User: The target is bacterial aspartate 1-decarboxylase, and the binder is a nanobody.

Target sequence: MLRAFLRSKIHRATVTHVDVEYEGSLSLDEDLMTAAGLWPFERIDVWNVSNGERFSTYIIRGEKGSRQVGVYGAAGRKVKVGDIIIIAAYAYLEDDEVEFFTPKIVLMEEGNRIGRVK

Starting nanobody, with both chains numbered straight through from their first residue: EVQLAESGGGLVEPGGSLRLSCAASGRTSLLNDMGWGRQAPGKQRELVATITFFGKTDYVDSVKGRFTISRDNAKNTVYLQMNSLKPEDTAVYYCNARLLFPFGRTEESWGQGTQVTVSS

Folding the sequences together gives this model.
């Protein structure tokens, strides 16, 4: 039986760029993607701590080192620049995979610096 | 796409102060890092102060301790407080913005410039 488990989470990132008129979805600094084990076009769920909105989207690659968390297109109506968000990705696991599976969790610091990775 | 408008230049005596402002308009959702450059007669334009989206600043050695860059992200405005001005600071000062597009593409934008003259 496959069950969905948290695979990766970026905890409390700050939204830096928003534009509903551009194509895209959630653009993420490549360094953040690497720290979280996230890939371009991977599906993510986003939870907006600042306003309570939740939405699903996909990742697009942002400029390395920019500390960008950009939200484009329709998803931009769910956020404002400066909002605090949580980004989560899931994996589907068989029962025999669960015991050895550990999600990757990235705790953000001020200015979208990567804090603790666990 | 993004327009940068500088103000606050002028004539000032050595040791004086000026405060430059730069307002961005247009597609300001693209603004990322901002800064100030200057071009003295017969010289190449040089960045003298930069500020990241999150407020981290950097300065060239010739202005450290005398110039302070700041920004107001809500107003899309960057400021340069220039103190203890010297004749060597005489230049056209240009606002600079680094534009950050979806998919990691970047561009640089410059304003039209404002003259700063430090003279007796």
């Amino acid at each position: 039986m496959l069950r969905a488990f948290l695979r990766s989470k970026i905890h409390r990132a700050t939204v830096t760029h928003v534009d509903v008129e551009y194509e895209g979805s959630l653009s993420l600094d490549e360094d953040l993607m690497t720290a979280a084990g996230l890939w371009p076009f991977e599906r993510i769920d986003v939870w907006n701590v600042s306003n309570g909105e939740r939405f699903s989207t996909y990742i697009i690659r942002g400029e390395k080192g920019s500390r960008q968390v950009g939200v484009y297109g329709a998803a931009g109506r769910k956020v404002k620049v400066g909002d605090i968000i949580i980004i989560a990705a899931y994996a589907y696991l068989e029962d025999d995979e669960v015991e050895f599976f550990t999600p990757k969790i990235v705790l953000m610091e001020e200015g979208n610096r990567i804090g603790r990775v666990k | 796409e993004v327009q940068l408008a500088e103000s606050g230049g002028g004539l000032v005596e050595p040791g004086g102060s000026l405060r430059l402002s730069c307002a961005a308009s247009g597609r300001t959702s693209l603004l990322n890092d901002m800064g100030w450059g200057r071009q003295a007669p017969g010289k190449q334009r040089e960045l003298v102060a930069t500020i990241t989206f999150f407020g981290k600043t950097d300065y060239v050695d010739s202005v450290k301790g005398r110039f302070t860059i700041s920004r107001d992200n809500a107003k899309n405005t960057v400021y340069l407080q220039m103190n203890s001005l010297k004749p060597e600071d005489t230049a056209v000062y240009y606002c600079n913005a680094r534009l950050l597009f979806p998919f990691g593409r970047t561009e640089e934008s410059w304003g039209q410039g404002t003259q700063v003259t430090v003279s007796s």

Whether a design binds is a computed call here, as are all the structures; none of it has been measured. The first design makes one substitution in CDR1, L31F. What does L31 do beforehand, and how does the change fare?

Advisor: L31 of the binder reaches the target through its backbone, which hydrogen-bonds to target H17. L31F is predicted to destabilize the complex, so the starting sequence remains the working design. The model doesn't settle on a placement for F31, and the H17 contact is no longer seen with confidence. A likely reason is size: the bulkier aromatic ring may not fit where leucine did.

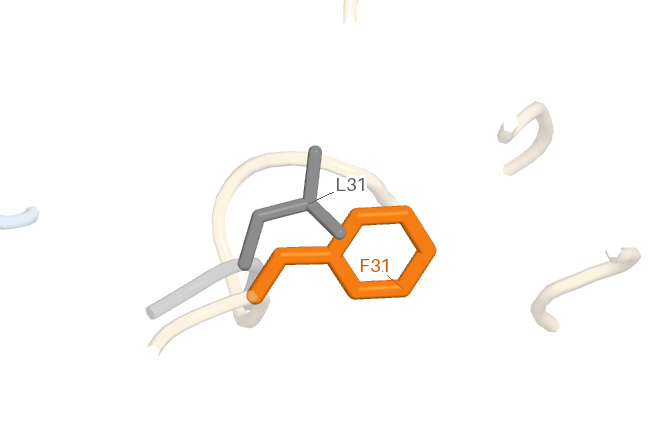
L31F in the binder's CDR1, old side chain in gray and new one in orange; target residues are blue in these views, but none lies close enough to be drawn here. Here and below, any dashes link polar atoms that lie close in one sampled model; only those that persist from model to model count as bonds in the text.

User: Now CDR2. F54L swaps one hydrophobic side chain for another. What does F54 touch?

Advisor: Binder F54 lies against four target residues: T16, R67, G111 and N112. By the model, F54L is far less likely to bind, and the starting sequence is kept. L54 has no reliable position in the prediction. Leucine is still hydrophobic, so greasiness alone doesn't seem to be enough; the inference is that the broad, flat ring matters for covering this patch.

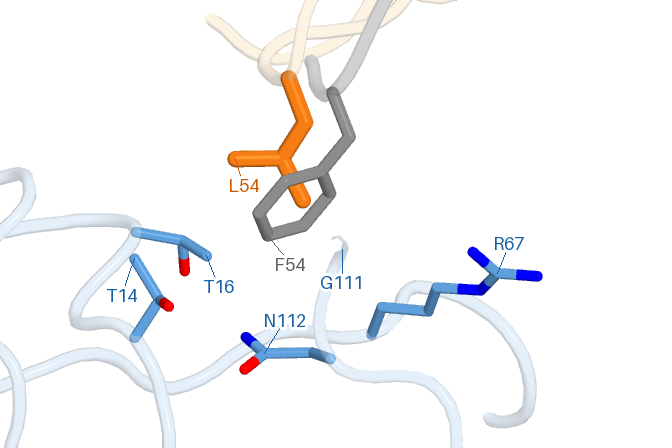
F54L in CDR2, beside target residues T14, T16, R67, G111 and N112.

User: The next design changes two CDR3 residues together, R98K/F103Y. What are they doing before the change?

Advisor: Binder R98 forms a salt bridge with target E63, while binder F103 rests on target G24 and I60. With both substitutions in place, the modelled interface improves, and R98K/F103Y becomes the working design. K98 has no lasting contact with the target, so the salt bridge is gone. Y103 hydrogen-bonds to target E23 and also lies against E23, F41 and I60. The tyrosine plausibly helps by adding a polar group while keeping an aromatic ring, but the two changes were made together and their shares can't be separated.

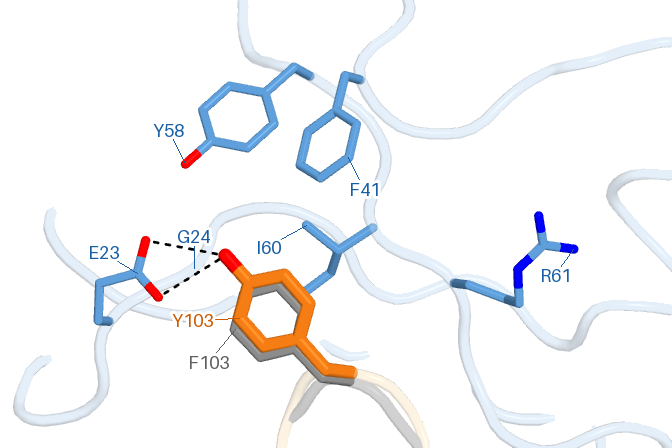
F103Y in CDR3, with target residues E23, G24, F41, Y58, I60 and R61.

User: Staying in CDR3, L100A/T106A trims two side chains. What do they contact in the working design?

Advisor: Binder L100 sits against target E63 and Q68, and binder T106 also touches E63. The double substitution is predicted to be damaging, so it is dropped. A100 shifts to target H17 and gains a backbone hydrogen bond to Y72, while A106 makes only a faint contact with E63. Both alanines are smaller than what they replace, so lost contact area is the probable cost, evidently not repaid by the new hydrogen bond. Which of the two matters more is unknown.

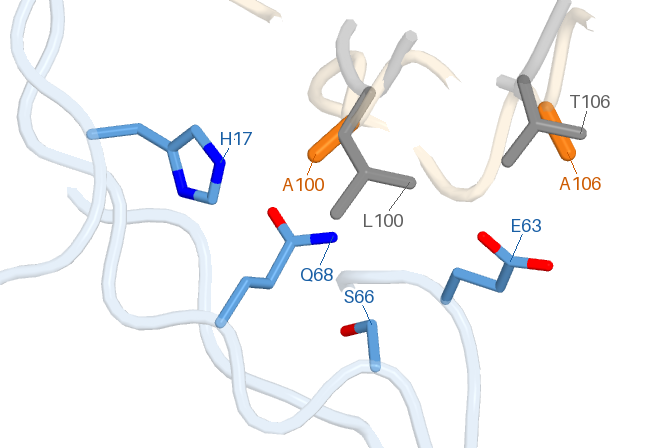
L100A/T106A in CDR3, near target residues H17, E63, S66 and Q68.

User: S29T/F54Y pairs a CDR1 change with a CDR2 change, and both are conservative. What is at stake?

Advisor: Binder S29 hydrogen-bonds to target D19 and lies against it. Binder F54 covers target T16, G111 and N112. The model gives a predicted loss for the pair, and the working design stands. Neither T29 nor Y54 is placed with confidence. Each new side chain is slightly larger than the old one, which may be hard to accommodate at a close-fitting contact, but this design can't say which substitution does the harm.

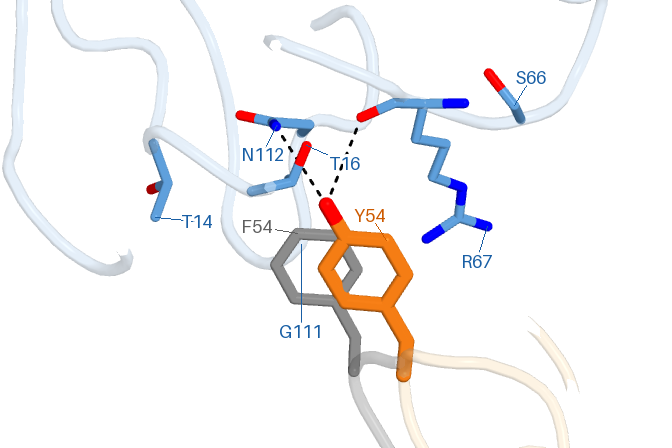
F54Y in CDR2, with target residues T14, T16, S66, R67, G111 and N112.

User: What about T52S, also in CDR2? It removes just one methyl group.

Advisor: Binder T52 has no lasting contact with the target to begin with. Even so, the complex is predicted to be less stable with T52S, and the substitution isn't kept. S52 has no dependable placement either. The contacts don't explain this result.

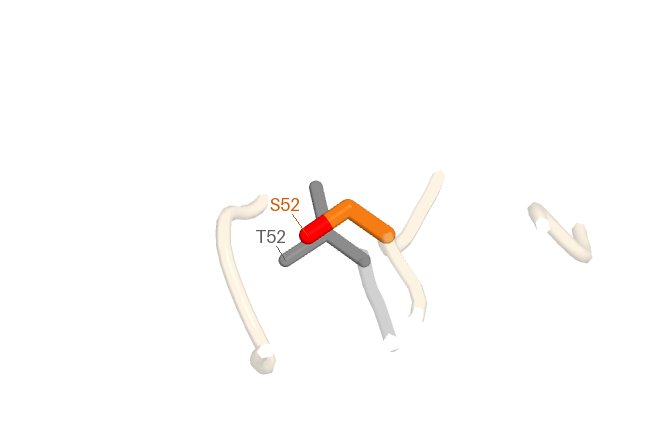
T52S in CDR2, where no target residue is close enough to be drawn.

User: F54S returns to the CDR2 phenylalanine and replaces it with something small and polar. How does that go?

Advisor: The ring of F54 is resting on target T16, G111 and N112 beforehand. The modelled interface deteriorates with F54S, so the phenylalanine stays. The prediction offers no trustworthy position for S54. Serine is too small to cover the surface that the ring covers, which is the simplest reading.

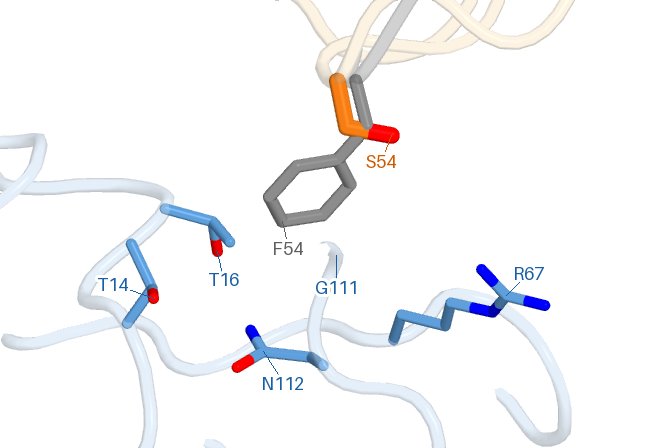
F54S in CDR2, facing target residues T14, T16, R67, G111 and N112.

User: In CDR1, R27Y exchanges a positive charge for an aromatic ring. What does the arginine do?

Advisor: Binder R27 makes a salt bridge with target D19 and also lies against target E21 and Y22. R27Y is predicted to be severely damaging, and R27 is retained. Y27 can't be placed with confidence. Tyrosine could in principle stack on Y22, but it carries no positive charge to pair with the acidic D19, and that is the likelier loss.

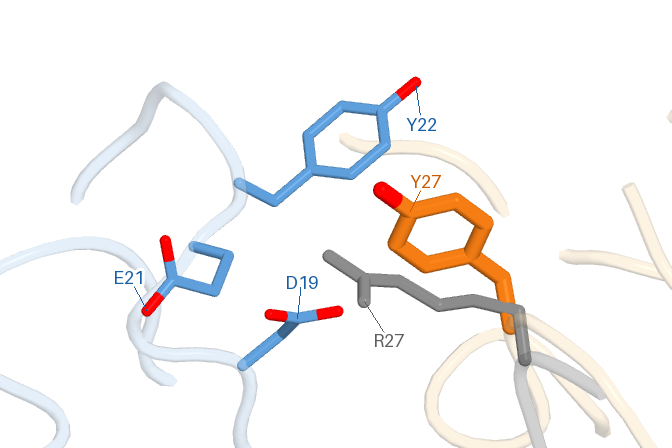
R27Y in CDR1, next to target residues D19, E21 and Y22.

User: R105G strips a whole side chain from CDR3. Does R105 contact the target?

Advisor: Not steadily. R105G is predicted to be advantageous, and it joins R98K/F103Y in the working design. The backbone of G105 now hydrogen-bonds to target E63. Nearby, F101 and P102 gain backbone hydrogen bonds to target Q68 and S27, and L100 reaches S66, though a few other contacts disappear, including F101 against Y22. Perhaps losing the long side chain lets this part of the loop settle closer to the target.

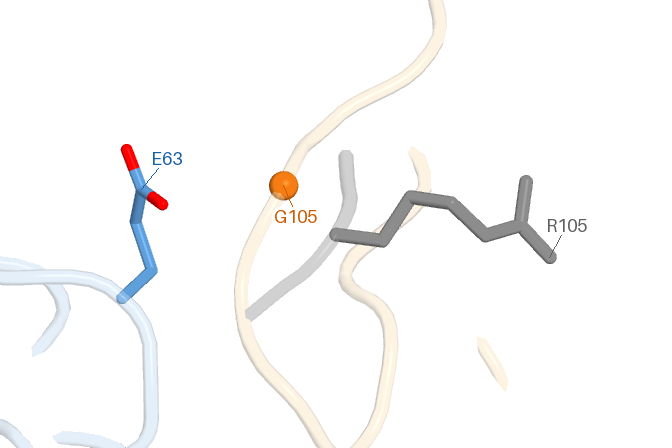
R105G in CDR3, beside target residue E63.

User: S29Y puts a large aromatic residue in CDR1, but one that still carries a hydroxyl. What happens to the contact with D19?

Advisor: S29 both hydrogen-bonds to target D19 and lies against it. With S29Y the complex is less likely to form, by the model, so the serine remains. Y29 still touches D19, and Y22 as well, but its hydrogen bond is gone. The salt bridge from R27 to D19 and the hydrogen bond from Y103 to E23 also vanish. A side chain this big probably crowds its neighbors, and the extra contact doesn't make up for the polar ones lost.

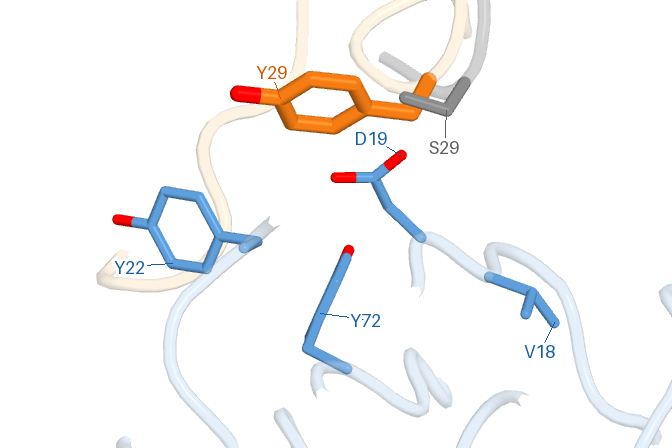
S29Y in CDR1, with target residues V18, D19, Y22 and Y72.

User: S29A goes the other way, keeping the residue small but removing the hydroxyl. Is size enough?

Advisor: Seemingly not. The starting point is the same, a hydrogen bond and close contact with target D19, and S29A brings a large predicted loss. The working design is unchanged. A29 has no confident placement. Alanine's side chain can't hydrogen-bond, so the missing partner for D19 is the natural suspect.

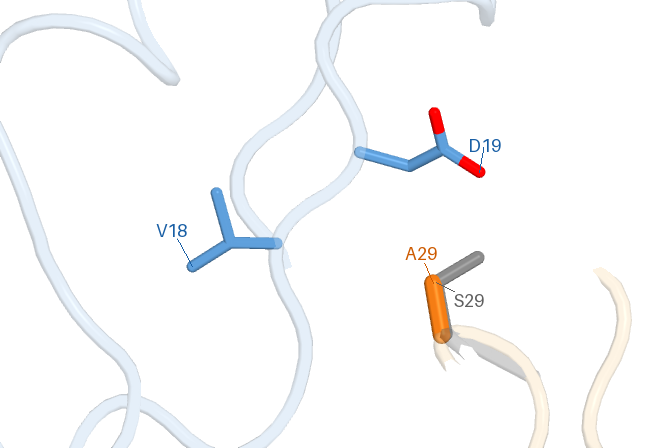
S29A in CDR1, near target residues V18 and D19.

User: K56D reverses a charge in CDR2. Does K56 have a role at the interface?

Advisor: K56 makes no lasting contact with the target. K56D is predicted to stabilize the complex, and it is carried forward alongside R98K, F103Y and R105G. D56 forms salt bridges with target R67 and R113, and F54 now leans on R67 too. The charges offer a straightforward inference: lysine would tend to repel two arginines, whereas aspartate attracts them.

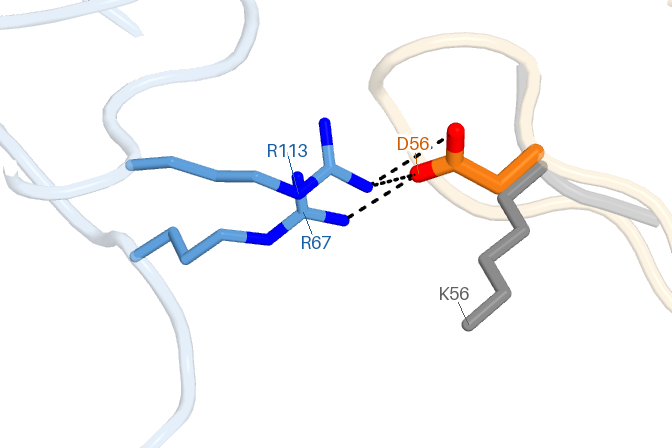
K56D in CDR2, facing target residues R67 and R113.

User: T52S comes up again, this time in the new background. What does T52 touch now?

Advisor: Only target R67, and only faintly. This time the substitution is predicted to be tolerated, with essentially no change, so T52 is kept. S52 makes the same faint contact. The two side chains are alike in size and polarity, which fits a neutral result here, but the earlier loss from the same substitution remains unexplained.

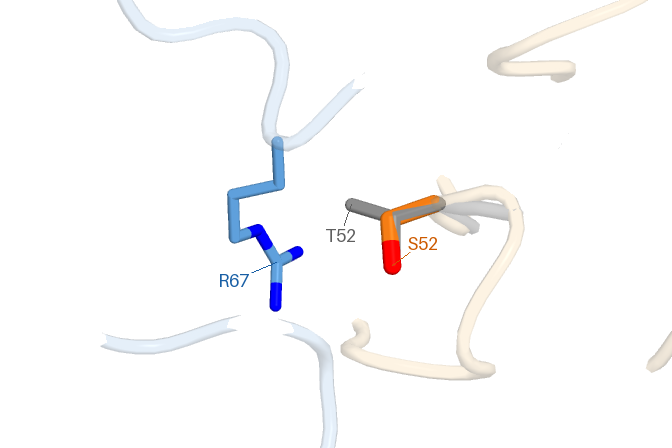
T52S in CDR2, beside target residue R67.

User: R27K keeps the positive charge in CDR1. Where does R27 stand in the current working design?

Advisor: It lies against target Y22, with no steady salt bridge to D19 at this point. R27K leaves the predicted binding about level, and the working design keeps its arginine. K27 stays on Y22 and forms a salt bridge with D19, yet that brings no clear predicted benefit. Both residues are long and positively charged, which probably explains why they are interchangeable here.

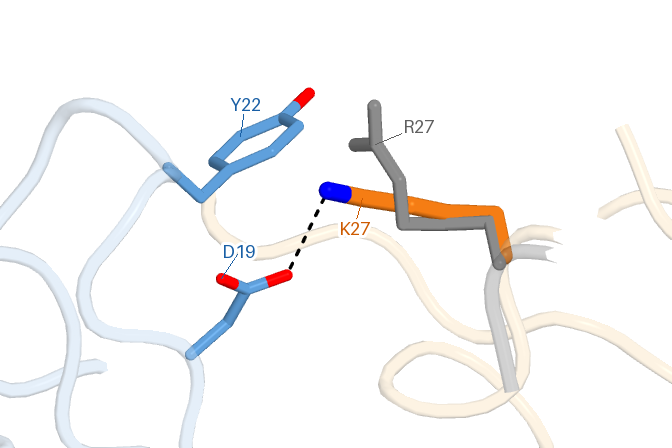
R27K in CDR1, with target residues D19 and Y22.

User: F54N tries a polar side chain in CDR2, larger than serine. What does F54 cover by now?

Advisor: It spans target T14, T16, R67, G111 and N112. The model predicts weaker binding for F54N, and F54 stays. N54 barely meets G111, and the neighboring D56 loses its salt bridge with R67. Asparagine is smaller and more polar than phenylalanine, so it likely leaves most of that surface uncovered.

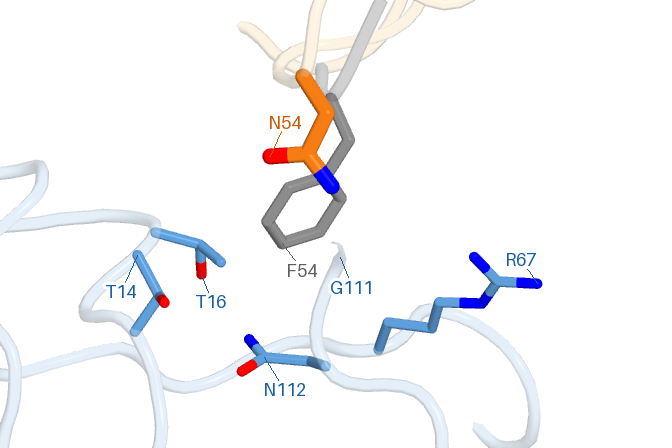
F54N in CDR2, near target residues T14, T16, R67, G111 and N112.

User: And G104P, in CDR3? What does the glycine contribute?

Advisor: G104 has slight contacts with target R61, G62 and E63. G104P is predicted to destabilize the complex badly, and it is rejected. P104 has no confident placement. Proline is bulkier and much more rigid than glycine, so the loop may no longer be able to take the shape it needs.

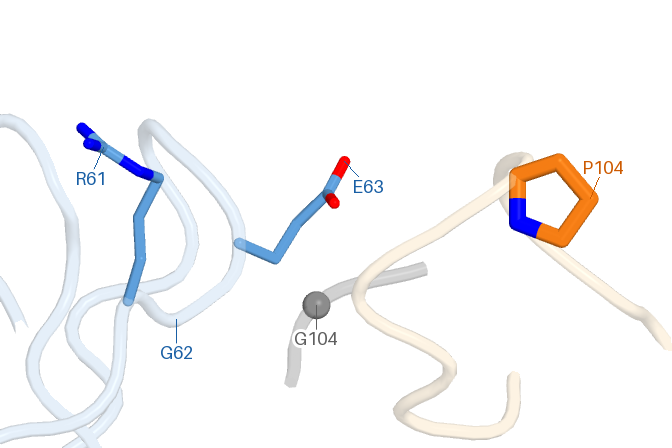
G104P in CDR3, laid onto the earlier design's pose beside target residues R61, G62 and E63.

User: Which design is the best overall, then?

Advisor: The one carrying R98K, F103Y, R105G and K56D. It is predicted to bind far better than the start, though the model has only moderate confidence in its interface.

Best design: EVQLAESGGGLVEPGGSLRLSCAASGRTSLLNDMGWGRQAPGKQRELVATITFFGDTDYVDSVKGRFTISRDNAKNTVYLQMNSLKPEDTAVYYCNAKLLFPYGGTEESWGQGTQVTVSS

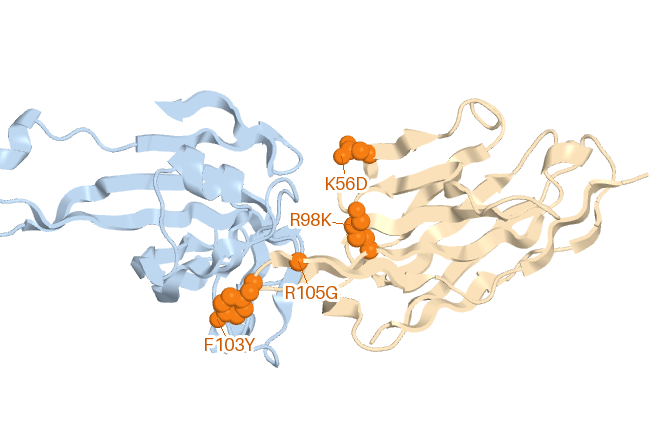
The whole complex, with the target in pale blue, the binder in pale orange and the side chains that differ from the start as orange spheres.

User: What does this target want from a binder?

Advisor: In CDR2, the predictions favor phenylalanine at 54, lying across target T14, T16, R67, G111 and N112. Leucine, serine and asparagine all lose there, and tyrosine does too, though only alongside S29T. Beside it, an acidic residue at 56 suits target R67 and R113; a positive charge there is best avoided.

In CDR1, position 27 favors a long, positively charged side chain near target D19 and Y22: lysine matches arginine, while tyrosine costs a great deal. Position 29 favors serine, small and able to hydrogen-bond to D19. Alanine lacks the hydroxyl and tyrosine is too large; threonine was tried only with F54Y. Leucine is preferred over phenylalanine at 31, where the backbone meets H17.

In CDR3, tyrosine at 103 looks useful for reaching target E23 and I60, with the caution that it arrived together with R98K. Glycine is favored at 105, where the backbone meets E63, and at 104, where proline should be avoided. Keeping L100 and T106 against E63 and its neighbors also seems wise, although they were only trimmed as a pair.